Side-chain swaps in a minibinder against a Pseudomonas DUF3509 protein

Our target is a DUF3509 domain-containing protein from Pseudomonas.

Target sequence: MDKYISRFMTETGCQLELERGPTGICFKAISNDGQCLGQRHLSTSQLGNGALVQAVMLDFIAQVRRLLERDGRTIAKPASSLRDNSDPAPGS

Starting binder sequence: SHKAIARVLVKTKKKLLKKIKKLKKAGKIAKKQRKKFKKLVYHLDKALNGIEADPEKNIDQALVYLLRIKRAAAPYVEVDINPVFDALQ

Here is the predicted structure of the unmutated complex.
């Protein structure tokens, strides 16, 4: 989790606020001017699923970067720093 | 929530098939790119079948597939997943 928090801030230039609750964690993307650009929630059981955490966090980074680009805001690092497997895993 | 994932997967499949038709008609699709589209459609169908077969057991895995498919499809189509996360709240 800590590596995704650091990666989020580096790749979006935003802060990531974590709100721990009884059912899981809410992640809020806060821009430099204090605007919330979005949020995600992962339950306690989902936080234990490494593949899910990775997929959610990488998508959240990409979504926040898209919103910043749409609004004409400067992004600290280019999207090319996002590494992914271009092929989705087969269903089971 | 699995209904929201399935709806987004169906929409993504429709957009992807439309994009490949457009590129083929314009003569702008390479063999490598066509193979990539076929793989994405295959994975979309597999995720939809998995949800249909056992919606309650497969939701987290379906979400992983949806997000991976969205990331792989991003150069070609835009996928709005906010309805999925709103439904999971």
């Amino acid at each position: 989790m800590d590596k995704y928090i650091s990666r989020f801030m580096t790749e979006t230039g935003c802060q990531l606020e974590l709100e721990r609750g009884p059912t899981g964690i809410c992640f809020k993307a806060i821009s430099n001017d204090g605007q919330c650009l979005g949020q995600r929630h992962l339950s306690t059981s989902q936080l234990g699923n490494g593949a899910l955490v990775q997929a959610v966090m990488l998508d959240f980074i990409a979504q926040v970067r898209r919103l910043l680009e749409r609004d004409g805001r400067t992004i600290a690092k280019p999207a090319s720093s996002l590494r992914d497997n271009s092929d989705p895993a087969p269903g089971s | 929530s699995h209904k929201a994932i399935a709806r987004v997967l169906v929409k993504t499949k429709k957009k992807l098939l439309k994009k490949i038709k457009k590129l083929k008609k314009a003569g702008k699709i390479a063999k490598k790119q066509r193979k990539k589209f076929k793989k994405l459609v295959y994975h979309l169908d597999k995720a939809l079948n998995g949800i249909e077969a056992d919606p309650e057991k497969n939701i987290d895995q379906a979400l992983v597939y949806l997000l991976r498919i969205k990331r792989a499809a991003a150069p070609y189509v835009e996928v709005d997943i906010n309805p999925v996360f709103d439904a999971l709240q």

Every structure and binding outcome here is a computer prediction, and none is a measurement.

We begin with the binder swaps His43Ser/Arg71Pro, taking the starting design as the reference. His43 has no regular partner on the target, while Arg71, on helix 3, sits near the like-charged target Arg7. The pair is computed to be neutral. Neither new residue holds a contact, and the binder shifts, perhaps offsetting any relief from repulsion.

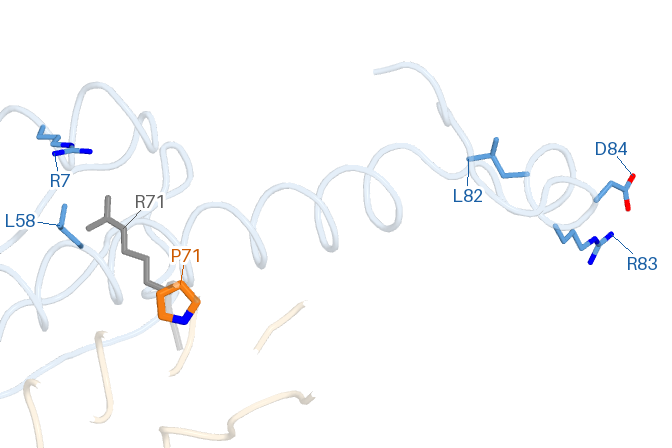
Arg71Pro near target Arg7 and Leu58, with the old side chain gray, the new one orange and target residues blue. Only one of the repeated predictions is pictured each time, with dashes for its possible hydrogen bonds; the description keeps to bonds found in a majority of the models.

Next comes Leu67Arg/Asn82His. Leu67, on helix 3, rests against target Ala55, Val56 and Asp59, and Asn82, on helix 4, grazes target Arg40. This design underperforms badly in silico. No reliable placement emerges, plausibly because a long, charged side chain suits that largely nonpolar patch poorly.

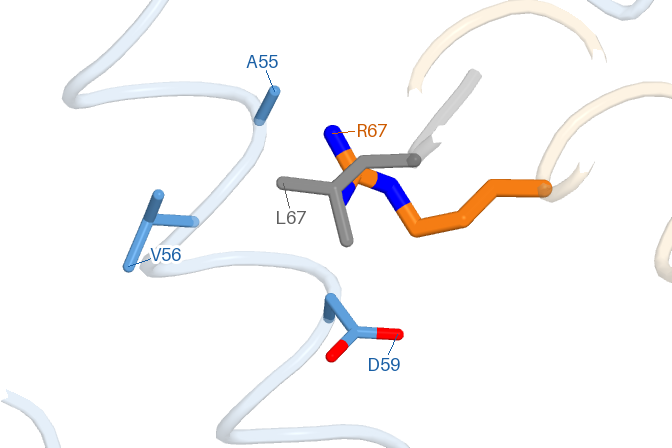
Leu67Arg, overlaid on the earlier pose, with target Ala55, Val56 and Asp59.

Now take Ala72Leu/Ile81Leu. Ala72 has no lasting contact, and Ile81, on helix 4, brushes target Arg40 and Asp59. The result is expected to be a weaker binder. Leu81 skims only Asp59, and binder Lys70 loses its packing against that aspartate, which may explain the cost.

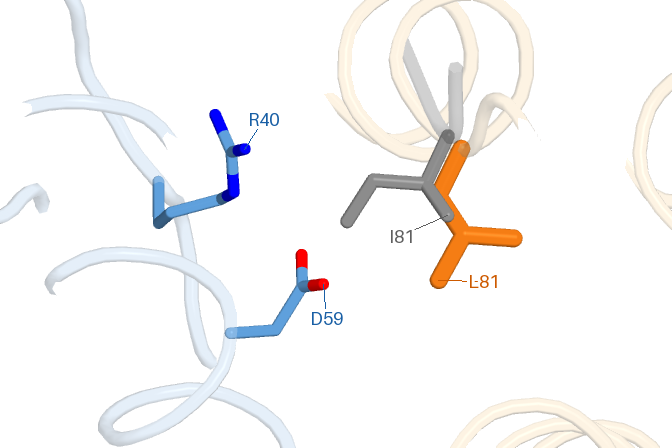
Ile81Leu beside target Arg40 and Asp59.

Leu63Val/Leu67Phe changes two leucines facing a target helix, the first at Leu52 and the second at Ala55, Val56 and Asp59. It is computed to be strongly unfavorable. The binder's placement becomes uncertain, so we can only suspect that shrinking one side chain and enlarging the other spoils the fit.

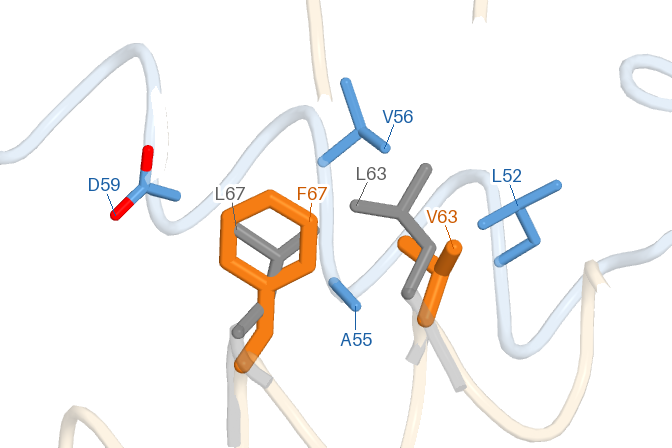
Leu63Val/Leu67Phe with target Leu52, Ala55, Val56 and Asp59.

Arg71His/Phe85Asp replaces the arginine near target Arg7 and a helix 4 ring lying against target Arg40 and Val56. The design performs much like the reference in silico. In a shifted pose, His71 grazes target Pro88 and Asp85 finds no partner. The contacts don't explain why losing the ring is tolerated.

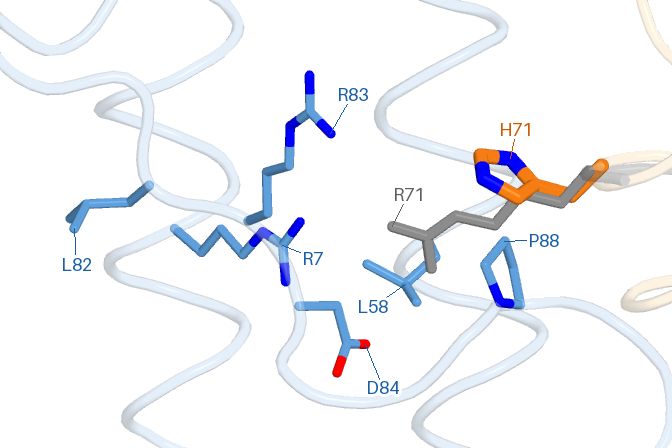
Arg71His with target Arg7, Leu58 and Pro88.

Consider Asp60Asn/Ile81Thr. Asp60, on helix 3, hydrogen-bonds to target Gln46 and leans on Leu52, while Ile81 lightly meets target Arg40 and Asp59. This is expected to be a much stronger binder and becomes the reference. Asn60 keeps both contacts, and Thr81 brushes target Asp59 and Gln63. A small polar residue may suit those neighbors, though either swap could be responsible.

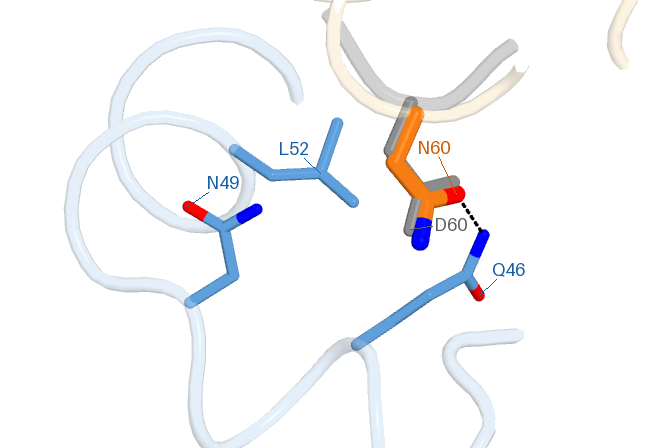
Asp60Asn with target Gln46, Asn49 and Leu52.

Leu67Phe/Asn82Tyr alters the leucine against target Ala55, Val56 and Asp59, and an asparagine now hydrogen-bonded to target Gln63. It underperforms by a wide margin in silico. Phe67 keeps the same neighbors, but the binder moves and Tyr82 loses the bond. Crowding, the missing bond or both may be to blame.

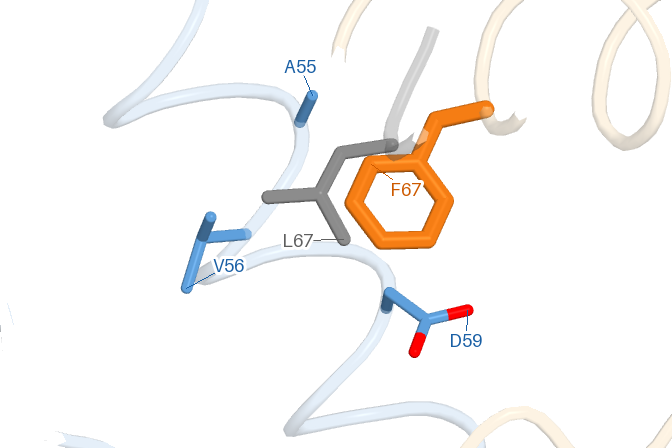
Leu67Phe with target Ala55, Val56 and Asp59, the old binder overlaid on the new pose.

In His43Tyr/Arg71Met, the helix 2 histidine starts against target Pro90, and the arginine just reaches target Leu58 and Arg83. The computed effect is neutral. Tyr43 spreads across target Pro88, Ala89 and Pro90, Met71 meets target Leu58, and binder Lys39 pairs with target Asp87. Contacts with the target's possibly flexible tail may be worth little.

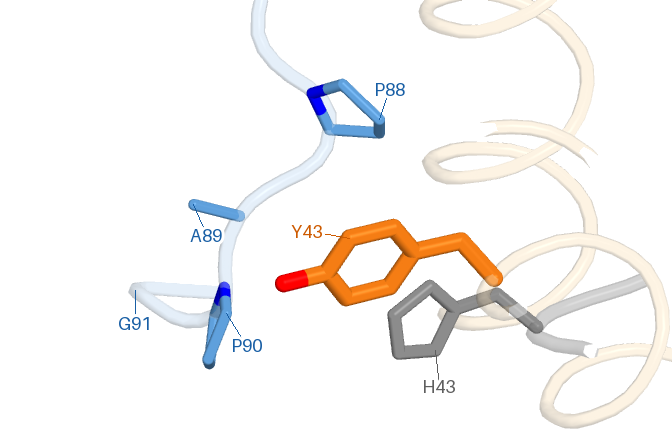
His43Tyr alongside target Pro88, Ala89 and Pro90.

Asn60Met/Gln89Ile replaces the partner of target Gln46 and Leu52, along with the binder's unengaged last residue. It is computed to be highly unfavorable. Met60 lies against target Ser45, Gln46, Asn49 and Leu52, and Ile89 grazes target His41. The wider contact probably cannot make up for the lost hydrogen bond to Gln46.

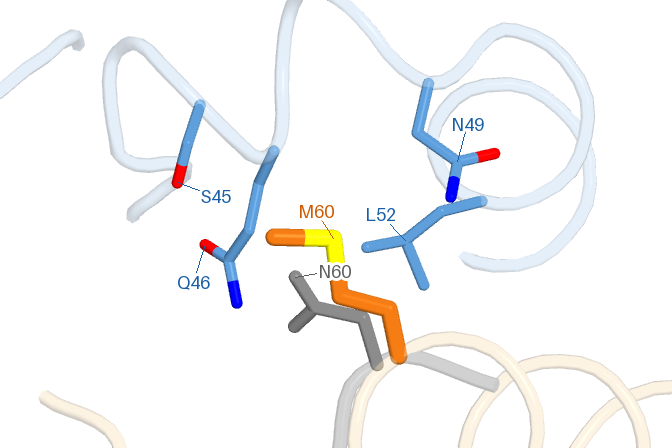
Asn60Met among target Ser45, Gln46, Asn49 and Leu52.

With Lys36Arg/Leu67Val, we change a helix 2 lysine skimming target Pro88 and the leucine over target Ala55, Val56 and Asp59. We expect a much weaker binder from this prediction. Arg36 reaches target Ser92, but Val67 loses target Val56, suggesting that valine is too short for the site.

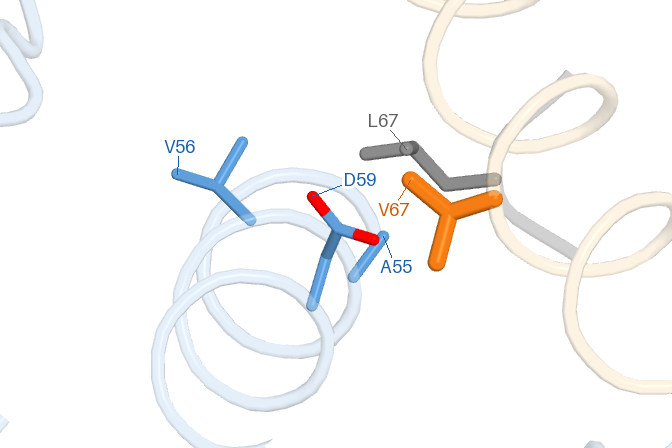
Leu67Val facing target Ala55, Val56 and Asp59.

Next is Arg68Gln/Leu88Met. Arg68, on helix 3, brushes target Ala51 and Ala89, while Leu88, on helix 4, is unengaged. The design outperforms the reference in silico and replaces it. Gln68 has no regular partner, and Met88 only grazes target Gln46. The benefit may come from a changed pose, which brings binder Glu56, Arg71 and Glu78 against target Ser45, Leu58 and Arg66, respectively.

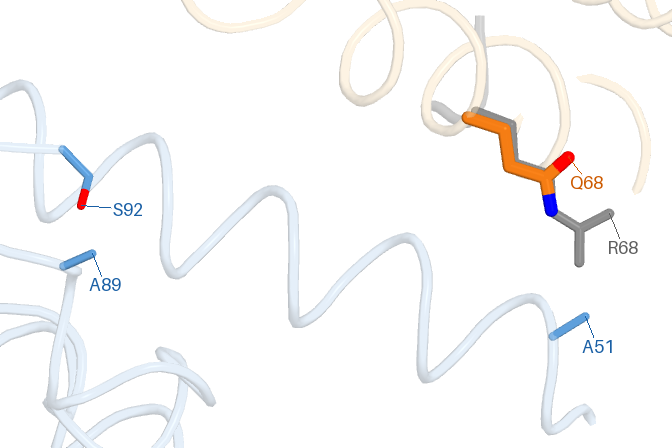
Arg68Gln with target Ala51, Ala89 and Ser92.

Glu56Leu/Arg71Leu changes a hydrogen-bond partner of target Ser45 and the arginine resting on target Leu58. It comes out about level in silico. Leu56 loses the bond and Leu71 keeps the packing, while binder Lys70 and Asp80 gain hydrogen bonds to target Gln63, possibly compensating.

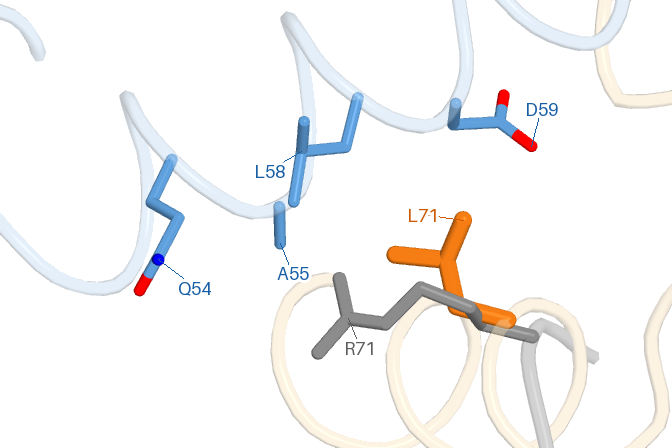
Arg71Leu near target Gln54, Ala55, Leu58 and Asp59.

Now consider Lys70His/Thr81Asn. Lys70, on helix 3, forms a salt bridge with target Asp59, and Thr81 now hydrogen-bonds to target Asp59 and Gln63. The pair is computed to be very unfavorable. His70 offers Asp59 only a hydrogen bond, Asn81 scarcely reaches Gln63, and the shifted binder loses its Asn60 bond to target Gln46. A loosened hold on Asp59 is a likely cause.

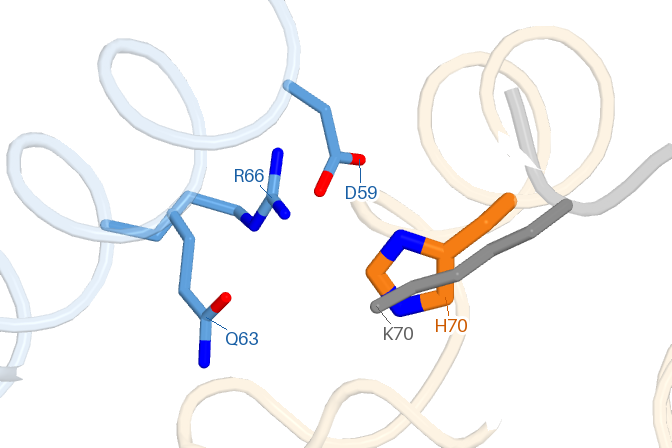
Lys70His with target Asp59, Gln63 and Arg66.

Glu78Asp/Gln89Gly shortens a loop residue salt-bridged to target Arg66 and a terminal residue skimming target Gln39 and His41. Predicted binding is essentially unchanged. Asp78 keeps the salt bridge and Gly89 still brushes His41, so the extra length appears dispensable.

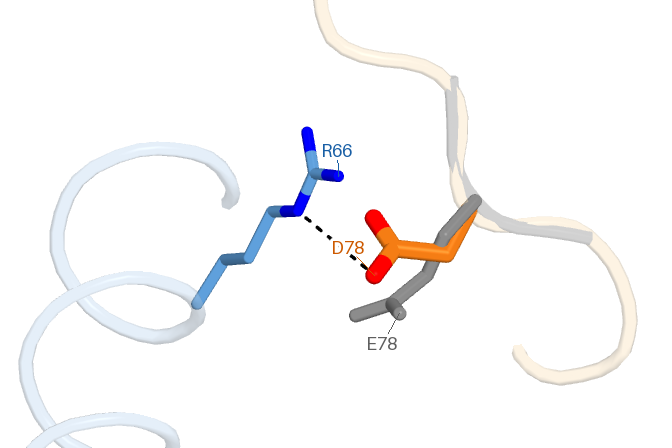
Glu78Asp beside target Arg66, the old binder overlaid on the new pose.

In Glu56Met/Phe85Tyr, the glutamate starts bonded to target Ser45 and the ring against target Arg40 and Val56. The design roughly ties the reference in silico. Tyr85 keeps that packing and hydrogen-bonds to target Asp59. The binder moves, however, and positions 56, 81 and 82 lose hydrogen bonds, perhaps canceling the gain.

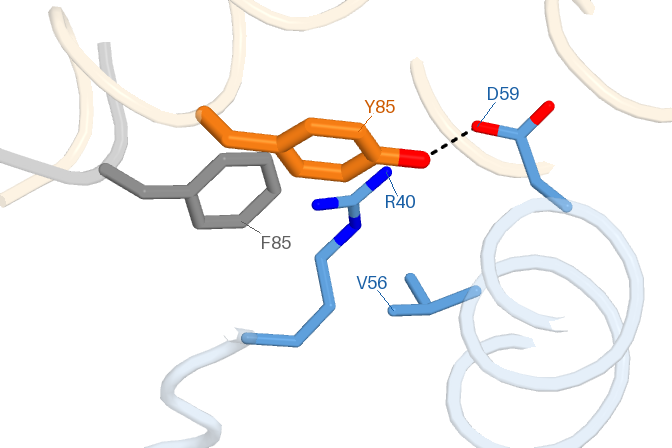
Phe85Tyr with target Arg40, Val56 and Asp59.

Leu23Ala/Glu78Tyr changes an unengaged helix 1 leucine and the loop glutamate paired with target Arg66. It is computed to be favorable and becomes the reference. Ala23 stays off the target, while Tyr78 gives up the salt bridge, still lies against Arg66 and hydrogen-bonds to target Gln63. Binder Lys70, Asp80 and the Thr81 backbone also bond to Gln63. This network may explain the gain, although the Lys70 and Asp80 bonds appear in neutral designs too.

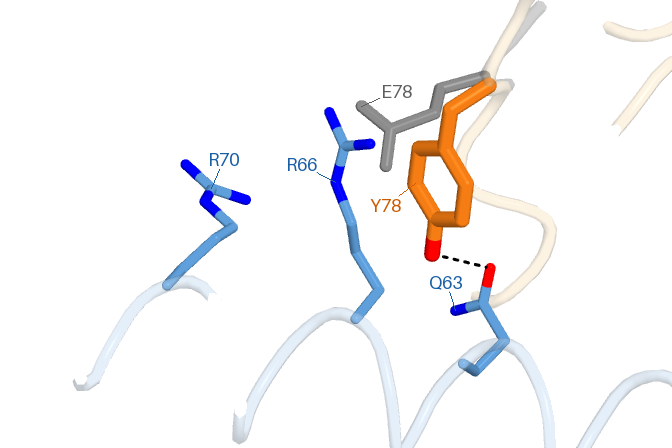
Glu78Tyr with target Gln63, Arg66 and Arg70.

Lys46Glu/Arg71Lys involves a helix 2 lysine without a target partner and the arginine against target Leu58. Expected binding stays about the same. Glu46 remains unengaged and Lys71 only skims Leu58, suggesting that this contact matters little.

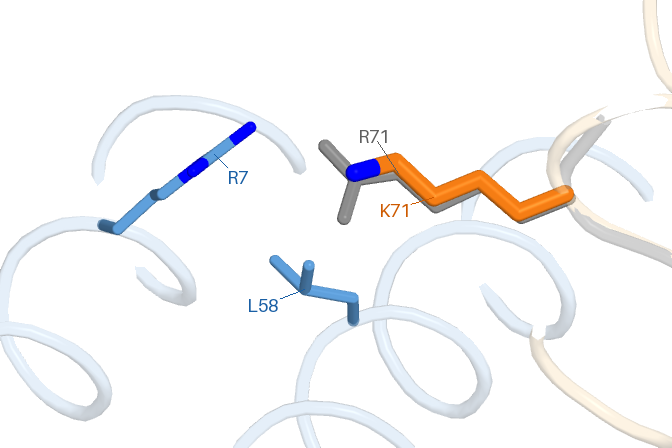
Arg71Lys near target Arg7 and Leu58.

Lys57Tyr/Pro75Asp changes residues toward opposite ends of helix 3, neither in regular contact with the target. The swaps are computed to be neutral. The new side chains find no partners either, which probably explains the result.

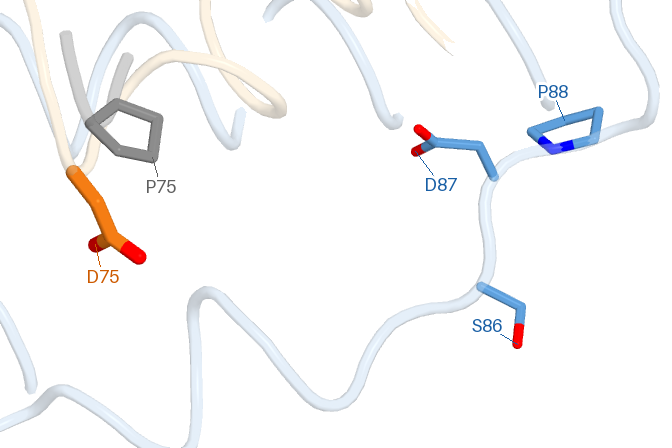
Pro75Asp with target Ser86, Asp87 and Pro88.

Asn60Asp/Gln68Arg restores two starting residues. Asn60 meets target Gln46 and Leu52, while Gln68 is unengaged. The design about matches the reference in silico and is not carried forward. Asp60 keeps both contacts, and Arg68 brushes target Ala51. This hints that Thr81 and Met88 drive the earlier gains, though neither is tested alone.

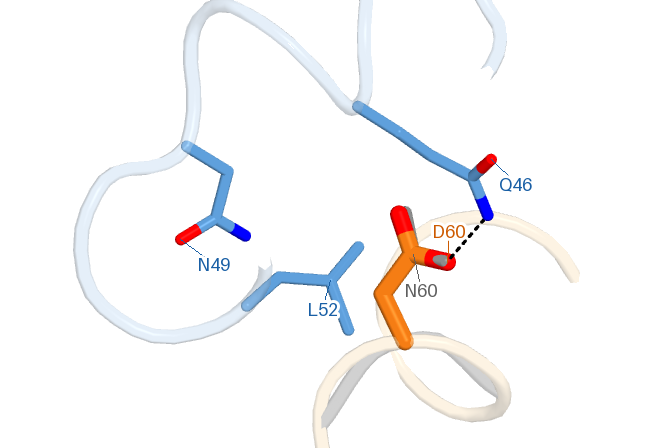
Asn60Asp with target Gln46, Asn49 and Leu52.

The best design overall therefore carries Leu23Ala/Asp60Asn/Arg68Gln/Glu78Tyr/Ile81Thr/Leu88Met. Its interface is confidently modelled, and it is expected to be a much stronger binder than the start.

Final binder sequence: SHKAIARVLVKTKKKLLKKIKKAKKAGKIAKKQRKKFKKLVYHLDKALNGIEADPEKNINQALVYLLQIKRAAAPYVYVDTNPVFDAMQ

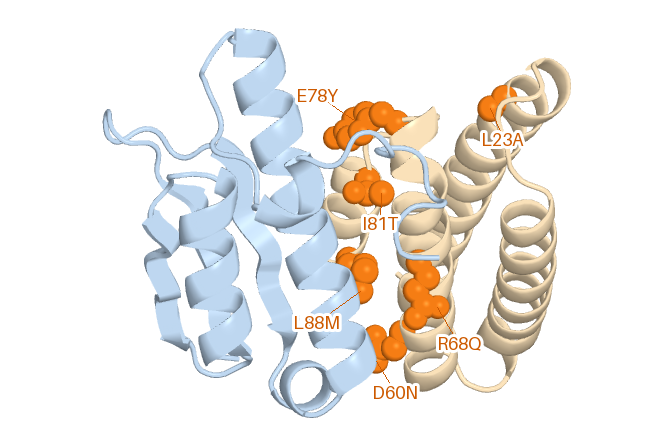
The final complex, with the target pale blue, the binder pale orange and side chains that differ from the start as orange spheres.

So what does this target want? The predictions favor a nonpolar face on binder helix 3, with Leu63, Val64 and Leu67 covering target Ala51, Leu52, Ala55 and Val56. Beside it, they favor asparagine or aspartate at binder position 60 to bond with target Gln46, and lysine at 70 to pair with target Asp59. They also favor a polar network around target Gln63, built from a small hydroxyl-bearing Thr81 together with Tyr78, Asp80 and Asn82. Binder Phe85 covers target Arg40 and Val56 but appears replaceable, as do binder residues 43, 56 and 71.

The predictions argue against arginine, phenylalanine or valine at binder position 67, methionine at 60, and replacing Lys70 and Thr81 together. Since every swap comes paired with another, these preferences remain inferences, and the most consistent of them is to keep leucine at 67.